# Mutating a minibinder against a Saccharomonospora I36 protein

Target, a peptidase inhibitor family I36 protein from Saccharomonospora (possibly one domain): MRVAKRLSMAMVPVLAVLLGTGTSAAHADTDGQEAPQPRSSAAIQQEVLRSGTNFGTVTVGRGFDRCPSGYLCLFTDRRGGGHMAYFKWASPNLTHQNINNRTSSHWNRTHYNFRSYMRTHYTGESMLLPPGANGLDLNWGSYEDMISSVRSVRPRRDAHEQQ

Starting binder: DDDMTEEELELMEIELELWSLIFQLEKLIKKIEKKGMTKKAKKQARKLIKQFKIIVKKVGNKSPRARNLAQFPIDYAKQMLKEADQ

Here is the predicted structure of the unmutated complex.
């Protein structure tokens, strides 16, 4: 009981609430009331899916549930908080999604693996980001705030045969 | 070519196993937060420590990131058990 409470506080620290200033479109460019209050996670997912883009960034909402099916999502805060960057296949430089060296949690909602890299253009130390049923924090092993590029990896031969 | 070497495939299998164990540890921590450090929870924590230690040995020097990701859960789970016995 006391161990769980103390370790829970240490292992699941209070979410670093990095509420950005909102999207630039929502705050700076949309004073005309076309950017409503923060949308539900479902609405955020539908906007991303409707766009059909291979990657992008969402600065509104919170939580892992913003991540659409079929995407890898990286978050600037633990527990799916902060800005969400999303990727279908790859990004050679996460500055393009304003999340370079800022990732604190992730969720791979695709059915294939990604590999994350400590340097841009898929170089340096790396770590697999496999599909998962839920999002995970990266504070395990000091991996937080270190990812500079990501790309999908080829499925294993065994995975192919499971069709 | 896009084929992975045997060494790369071995590391990927270790990495998949590692993430599975991390997922199990996070579920155990949530259970402990809800129900406390029961005898069953202690047994699962000890089992996970053994499994993570196997991963550390399998990783060796193949990946400093994977080695760190495997080692921290060991230290965390040992601390949980130590505090429960006080």
């Amino acid at each position: 009981m006391r161990v769980a409470k103390r370790l829970s506080m240490a292992m699941v620290p209070v979410l670093a609430v990095l509420l950005g200033t909102g999207t630039s479109a929502a705050h700076a460019d949309t004073d005309g009331q076309e950017a409503p209050q923060p949308r539900s996670s479902a609405a955020i997912q539908q906007e991303v899916l409707r766009s059909g883009t291979n990657f992008g960034t969402v600065t509104v909402g919170r939580g892992f549930d913003r991540c659409p099916s079929g995407y890898l999502c990286l978050f600037t805060d633990r527990r799916g908080g902060g800005h969400m960057a999303y990727f279908k296949w790859a990004s050679p430089n996460l500055t393009h999604q304003n999340i370079n060296n800022r990732t604190s949690s992730h969720w791979n909602r695709t059915h294939y693996n990604f590999r994350s890299y400590m340097r841009t253009h898929y170089t340096g130390e790396s770590m697999l980001l496999p599909p998962g049923a839920n999002g995970l924090d990266l504070n395990w092993g000091s991996y937080e705030d270190m990812i500079s590029s990501v790309r999908s990896v080829r499925p294993r031969r065994d995975a192919h045969e499971q069709q | 070519d896009d084929d992975m070497t045997e060494e790369e495939l071995e590391l990927m299998e270790i990495e998949l196993e590692l993430w599975s164990l991390i997922f199990q540890l996070e579920k155990l921590i949530k259970k402990i937060e809800k129900k406390g450090m029961t005898k069953k929870a202690k047994k699962q924590a000890r089992k996970l420590i053994k499994q993570f230690k196997i991963i550390v040995k399998k990783v060796g020097n193949k990946s400093p990131r994977a080695r760190n990701l495997a080692q921290f859960p060991i230290d965390y789970a040992k601390q949980m058990l130590k505090e429960a016995d006080q």

Binder helices 1 and 3 face a hydrophobic patch made of the target's strand residues M127 and L128 and loop residues P130, L136 and W140, with R115 and E125 nearby. All structures and binding effects here are computed, not measured. Each step mutates the running best, initially the starting binder.

## Around the hydrophobic patch

Weaker or stronger: the binder with W19->S + I32->Y?

Prediction: Much weaker. W19 on helix 1 covers target H106, M127, P130 and L136 and hydrogen-bonds to the L128 backbone, while I32 has no steady contact. The variant finds no reliable pose, probably because serine is too small to replace the indole.

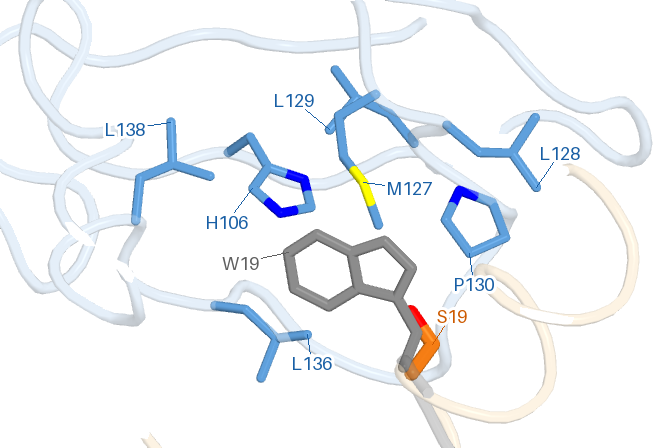
W19->S laid onto the earlier pose near target H106, M127, L128 and P130, with the old side chain gray, the new orange and target residues blue. These views use one predicted model apiece and draw its polar contacts as dashes; some don't hold up in repeat predictions, and the text doesn't count them.

What's the binding verdict on F23->Y + F72->K?

Prediction: Favorable, with stronger binding. On helix 1, F23 only rests against target N134; tyrosine adds G132, L136 and a hydrogen bond to the N134 backbone. On helix 3, lysine keeps the contact with target W140 and adds G141. The pose shifts, either mutation could be responsible, and both carry forward.

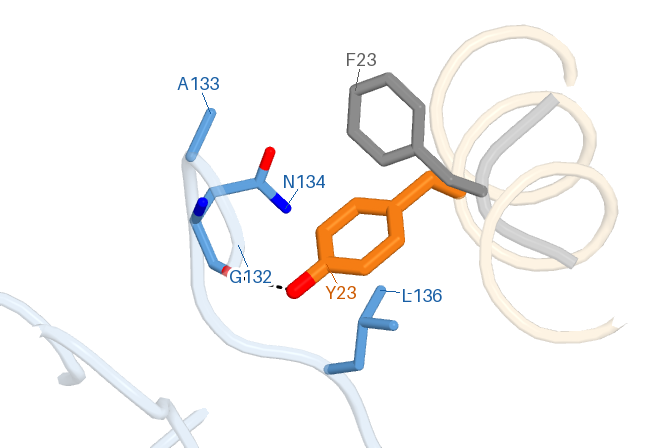
F23->Y beside target G132, N134 and L136.

Does K72->Y + P73->M give better affinity than the running best has?

Prediction: No, about equal affinity. Y72 trades target W140 for S142, and binder M73 and L69 also let go of W140. New contacts elsewhere may compensate. Neither mutation is kept.

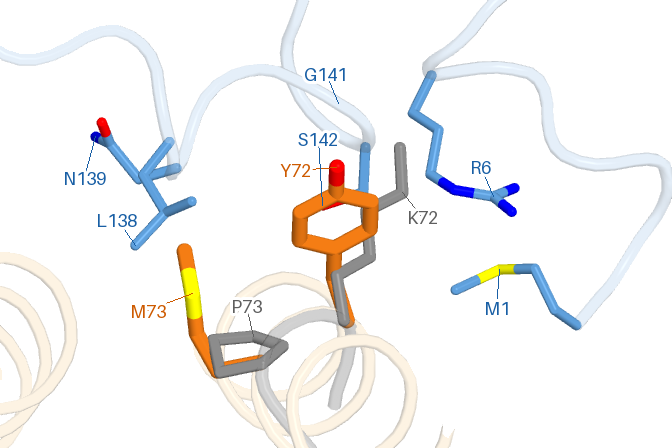
K72->Y + P73->M near target G141 and S142, with the old binder laid onto the new pose.

Could E15->S + L69->M cost the binder some grip?

Prediction: Yes, the grip loosens greatly. E15 on helix 1 forms a salt bridge with target R115 and a hydrogen bond to the L128 backbone. L69 on helix 3 nestles among target M127, W140, G141 and Y143. No dependable pose emerges; the missing charge, the more flexible methionine or both could explain it.

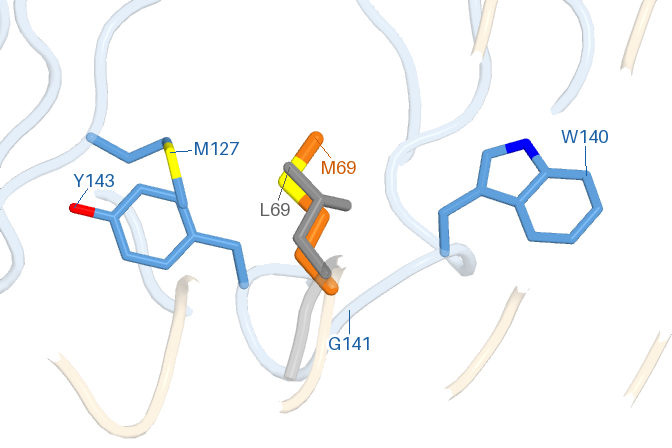
L69->M among target M127, W140, G141 and Y143.

## The target's strand and flanking loops

Does M12->K + P64->E reduce how well the binder holds on?

Prediction: Yes, the hold is greatly reduced. M12 on helix 1 lies against target L128, and P64 on helix 3 grazes target E125. The variant has no trustworthy pose. Both mutations may bring like charges together, lysine near target R115 and glutamate near E125.

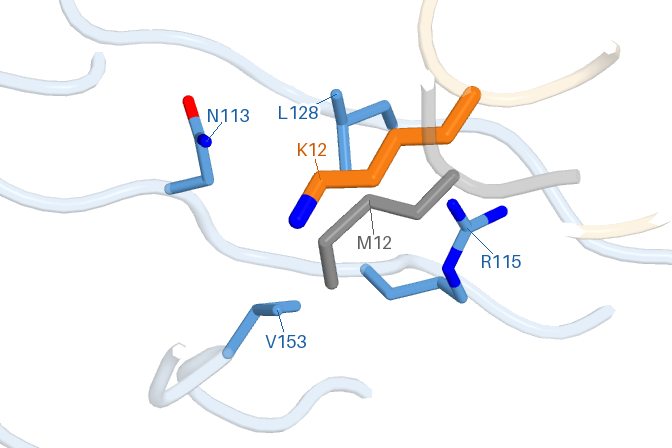
M12->K near target R115 and L128.

Weaker or stronger: the binder with I29->A + N68->T?

Prediction: Neither. A29 gives up isoleucine's contact with target W140. T68 loses asparagine's hydrogen bond to target S142 and only brushes W140. Both original contacts seem dispensable, but the running best stands.

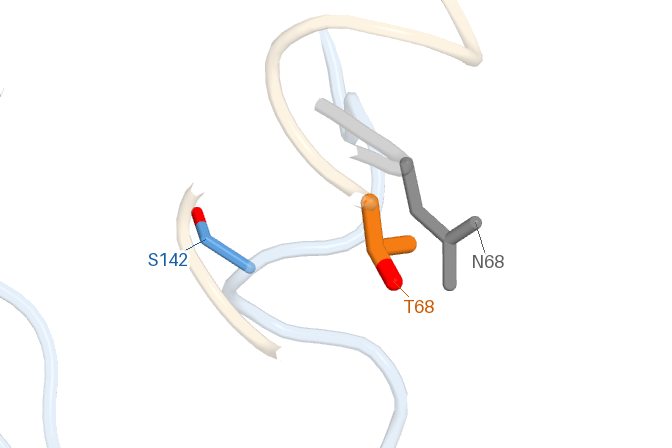
N68->T beside target S142.

What's the binding verdict on M12->K + K72->T?

Prediction: Unfavorable, with much weaker binding. No convincing pose remains. M12->K has now accompanied two large losses, casting suspicion on a charge beside target L128. Still, short threonine may also miss K72's contacts with target W140 and G141.

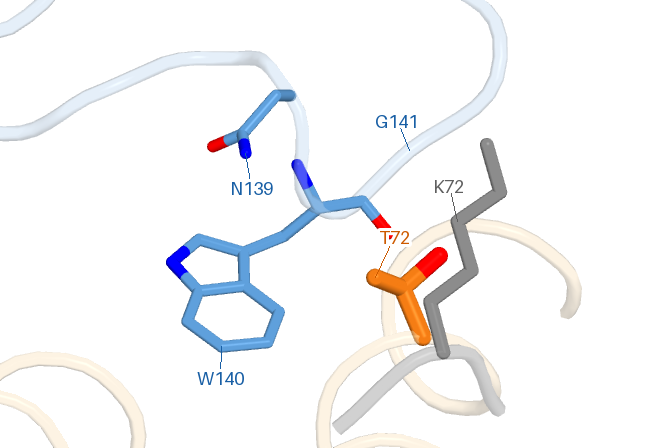
K72->T laid onto the earlier pose near target W140 and G141.

Does M12->V + E33->Y give better affinity than the running best has?

Prediction: No, poorer affinity. Valine still meets target L128, though it offers less surface than methionine. Y33 on helix 1 loses glutamate's salt bridge with target R79 and finds no replacement. Either change could account for the decline.

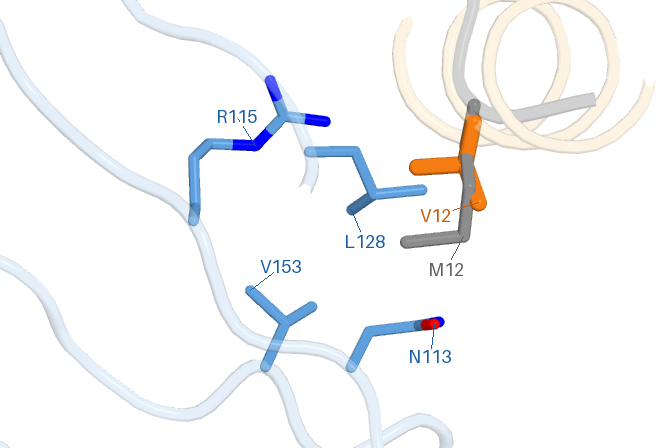
M12->V near target R115 and L128.

Could R65->K + K72->L cost the binder some grip?

Prediction: Yes, the grip loosens. On helix 3, K65 keeps arginine's contacts with target M118 and E125 and adds Y143. L72 meets target W140 and G141 just as lysine does. These contacts do not explain the loss.

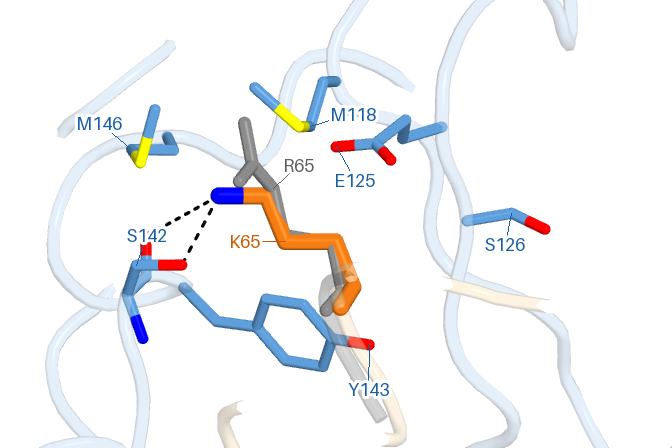
R65->K near target M118, E125 and Y143.

## Where the helices meet target M127 and W140

Does L18->R + Q86->P reduce how well the binder holds on?

Prediction: Yes, the hold is greatly reduced. L18 on helix 1 skims target M127, whereas arginine hydrogen-bonds to the target's W140 backbone. The pose shifts, and binder E15 and L69 stop contacting M127 and W140, respectively. Position 86 has no steady contact either way, so arginine probably disturbs the fit.

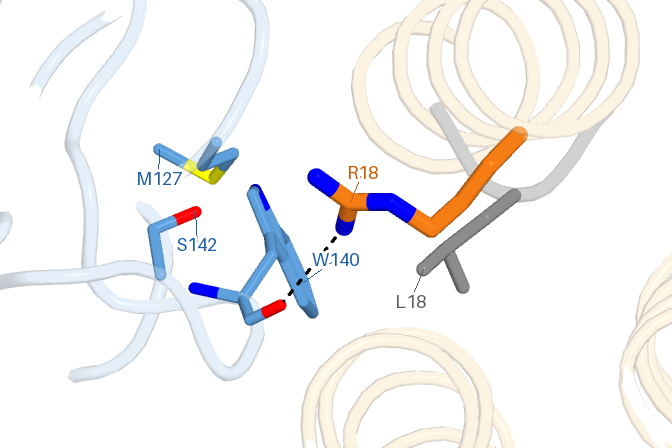
L18->R near target M127 and W140.

Weaker or stronger: the binder with A66->L + Y76->L?

Prediction: Much weaker. On helix 3, A66 sits against target M127 and Y76 against target W140. The variant settles into no reliable pose. Leucine may be too bulky at 66, though its effect cannot be separated from the change at 76.

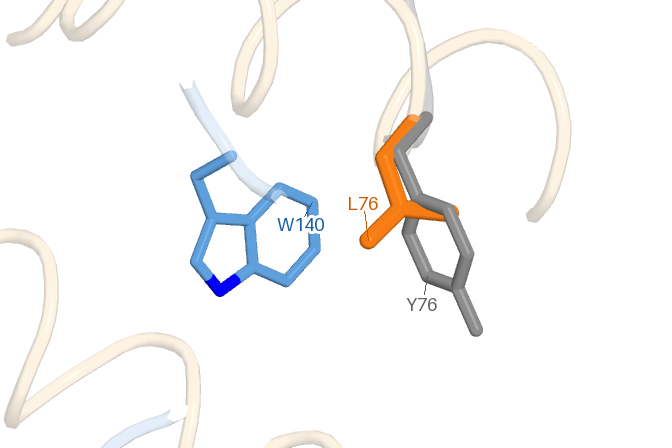
Y76->L laid onto the earlier pose beside target W140.

What's the binding verdict on W19->H + E26->Q?

Prediction: Unfavorable, with much weaker binding. Histidine keeps the hydrogen bond to the target's L128 backbone and touches P130, but loses H106, M127, L129, L136 and Y143. Q26 on helix 1 removes a like charge near target D137, yet drops the hydrogen bond to W140. Tryptophan's broad surface probably matters beyond its hydrogen bond.

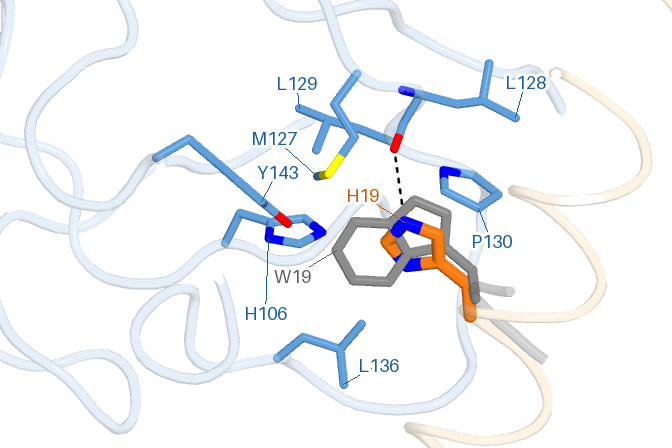
W19->H among target H106, M127, L128, P130 and Y143.

## Helix 3 and the target's E125 and W140

Does P64->N + A84->E give better affinity than the running best has?

Prediction: No, about equal affinity. N64 hydrogen-bonds to target E125, which proline only grazes, and binder R65 gains bonds to target S116. Position 84 stays off the interface. The new bonds may merely replace bonds to water, and neither mutation is kept.

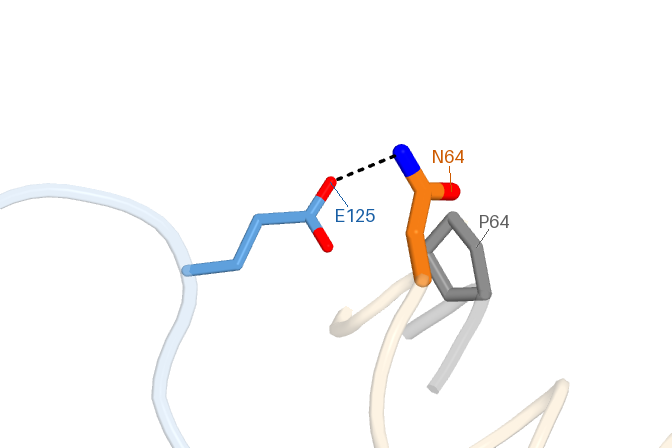
P64->N beside target E125.

Could Q44->K + P73->A cost the binder some grip?

Prediction: No, the grip tightens. Position 44 on helix 2 has no steady contact, and alanine meets target W140 as proline does. The pose shifts: binder I22 gains W140 while I29 loses it, and R65 bonds to target S116. Removing proline may relax helix 3, though M73 brought no gain alongside Y72, so small size may also count. Both mutations carry forward.

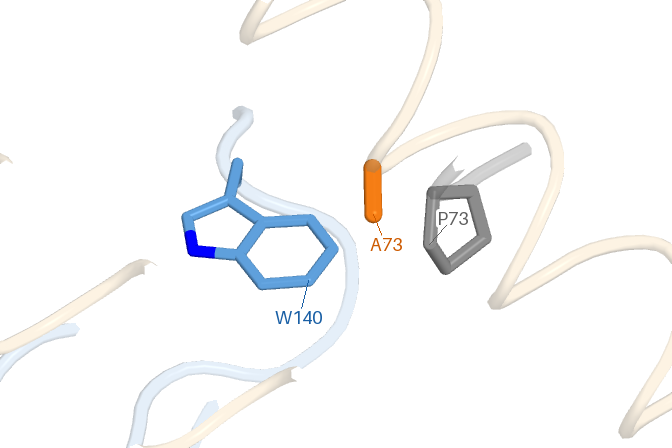
P73->A beside target W140.

Does R65->V + Y76->K reduce how well the binder holds on?

Prediction: No, the hold becomes firmer. V65 surrenders arginine's hydrogen bonds to target S116 and salt bridge with D145, and rests on E125, M127 and Y143. K76 keeps the contact with target W140. In the shifted pose, binder L18, W19 and I22 gain target M127, Y143 and L138, respectively, suggesting that closer hydrophobic packing outweighs the lost bonds. Both mutations carry forward.

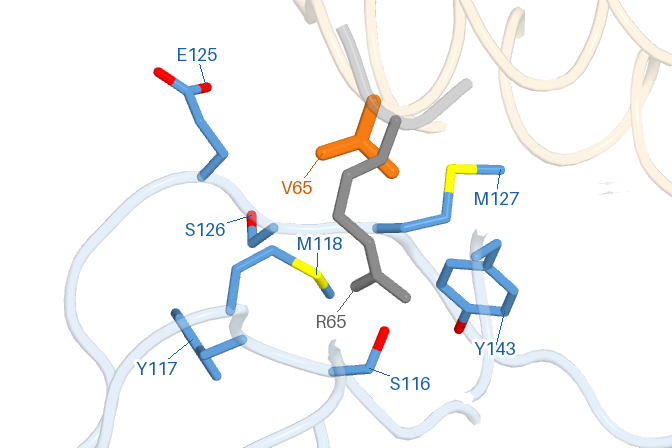
R65->V near target S116, E125, M127 and Y143.

## Helix 1 and the target loop around L138

Weaker or stronger: the binder with W19->F + I22->E?

Prediction: Much weaker. Phenylalanine cannot donate the hydrogen bond to the target's L128 backbone, and it loses H106, L129, L138 and Y143. I22 lies on target L138 and W140, while glutamate only skims L136 and W140. A smaller ring and a charge on a greasy surface are both plausible causes.

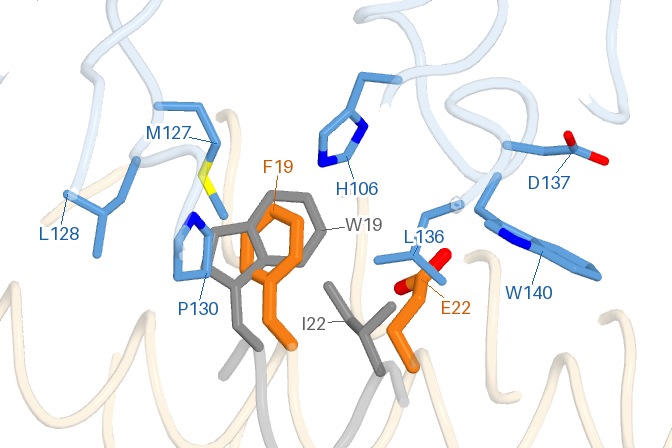
W19->F + I22->E near target M127, L128, L136 and W140.

What's the binding verdict on I22->L + E26->K?

Prediction: Unfavorable, with weaker binding. L22 leaves target L138 and only brushes L136 and W140. K26 exchanges glutamate's hydrogen bond to target W140 for bonds to N134 and the G135 backbone. Binder W19 loses target L138 and Y143, so the central packing seems to suffer.

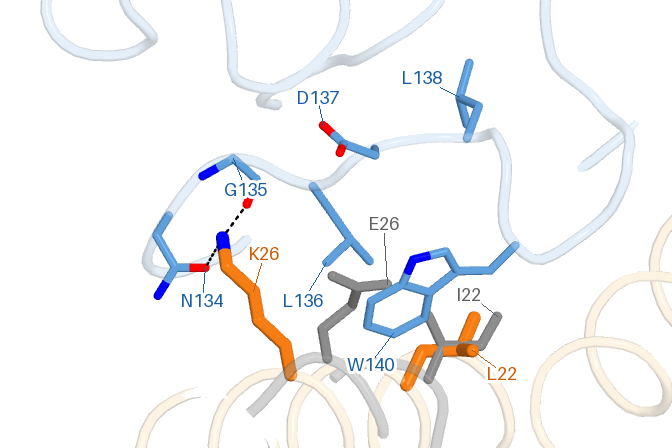
I22->L + E26->K near target N134, G135, L138 and W140.

## What this target wants

The best design carries F23->Y + Q44->K + R65->V + F72->K + P73->A + Y76->K and is predicted to bind far more strongly than the starting binder.

Final binder: DDDMTEEELELMEIELELWSLIYQLEKLIKKIEKKGMTKKAKKKARKLIKQFKIIVKKVGNKSPVARNLAQKAIDKAKQMLKEADQ

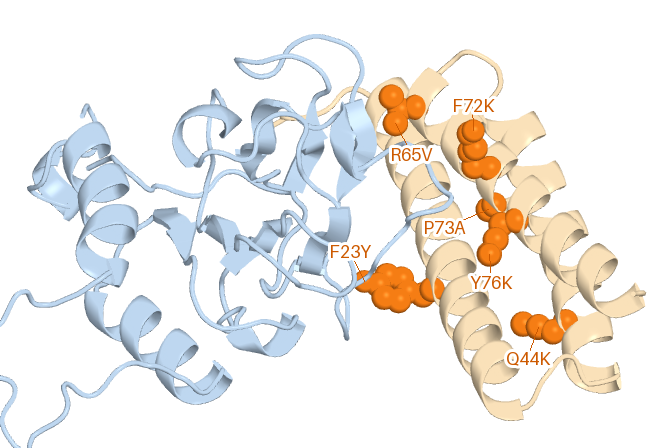
The final complex, with the target pale blue, the binder pale orange and side chains that differ from the start as orange spheres.

Mutations come in pairs, so individual preferences are inferences. On helix 1, the predictions favor tryptophan at 19, which both covers the hydrophobic patch and bonds to the target's L128 backbone. Around it they favor nonpolar M12, L18 and I22, with E15 pairing with target R115, Y23 bonding to the N134 backbone and E26 bonding to W140.

On helix 3, they favor compact V65 and A66 against target M127, and L69, small A73 and the long lysines at 72 and 76 around target W140.

They disfavor smaller residues at 19, charges at 12, 18 or 22, and probably bulk at 66. An added hydrogen bond is not enough to improve predicted binding, especially when it comes at the cost of hydrophobic packing.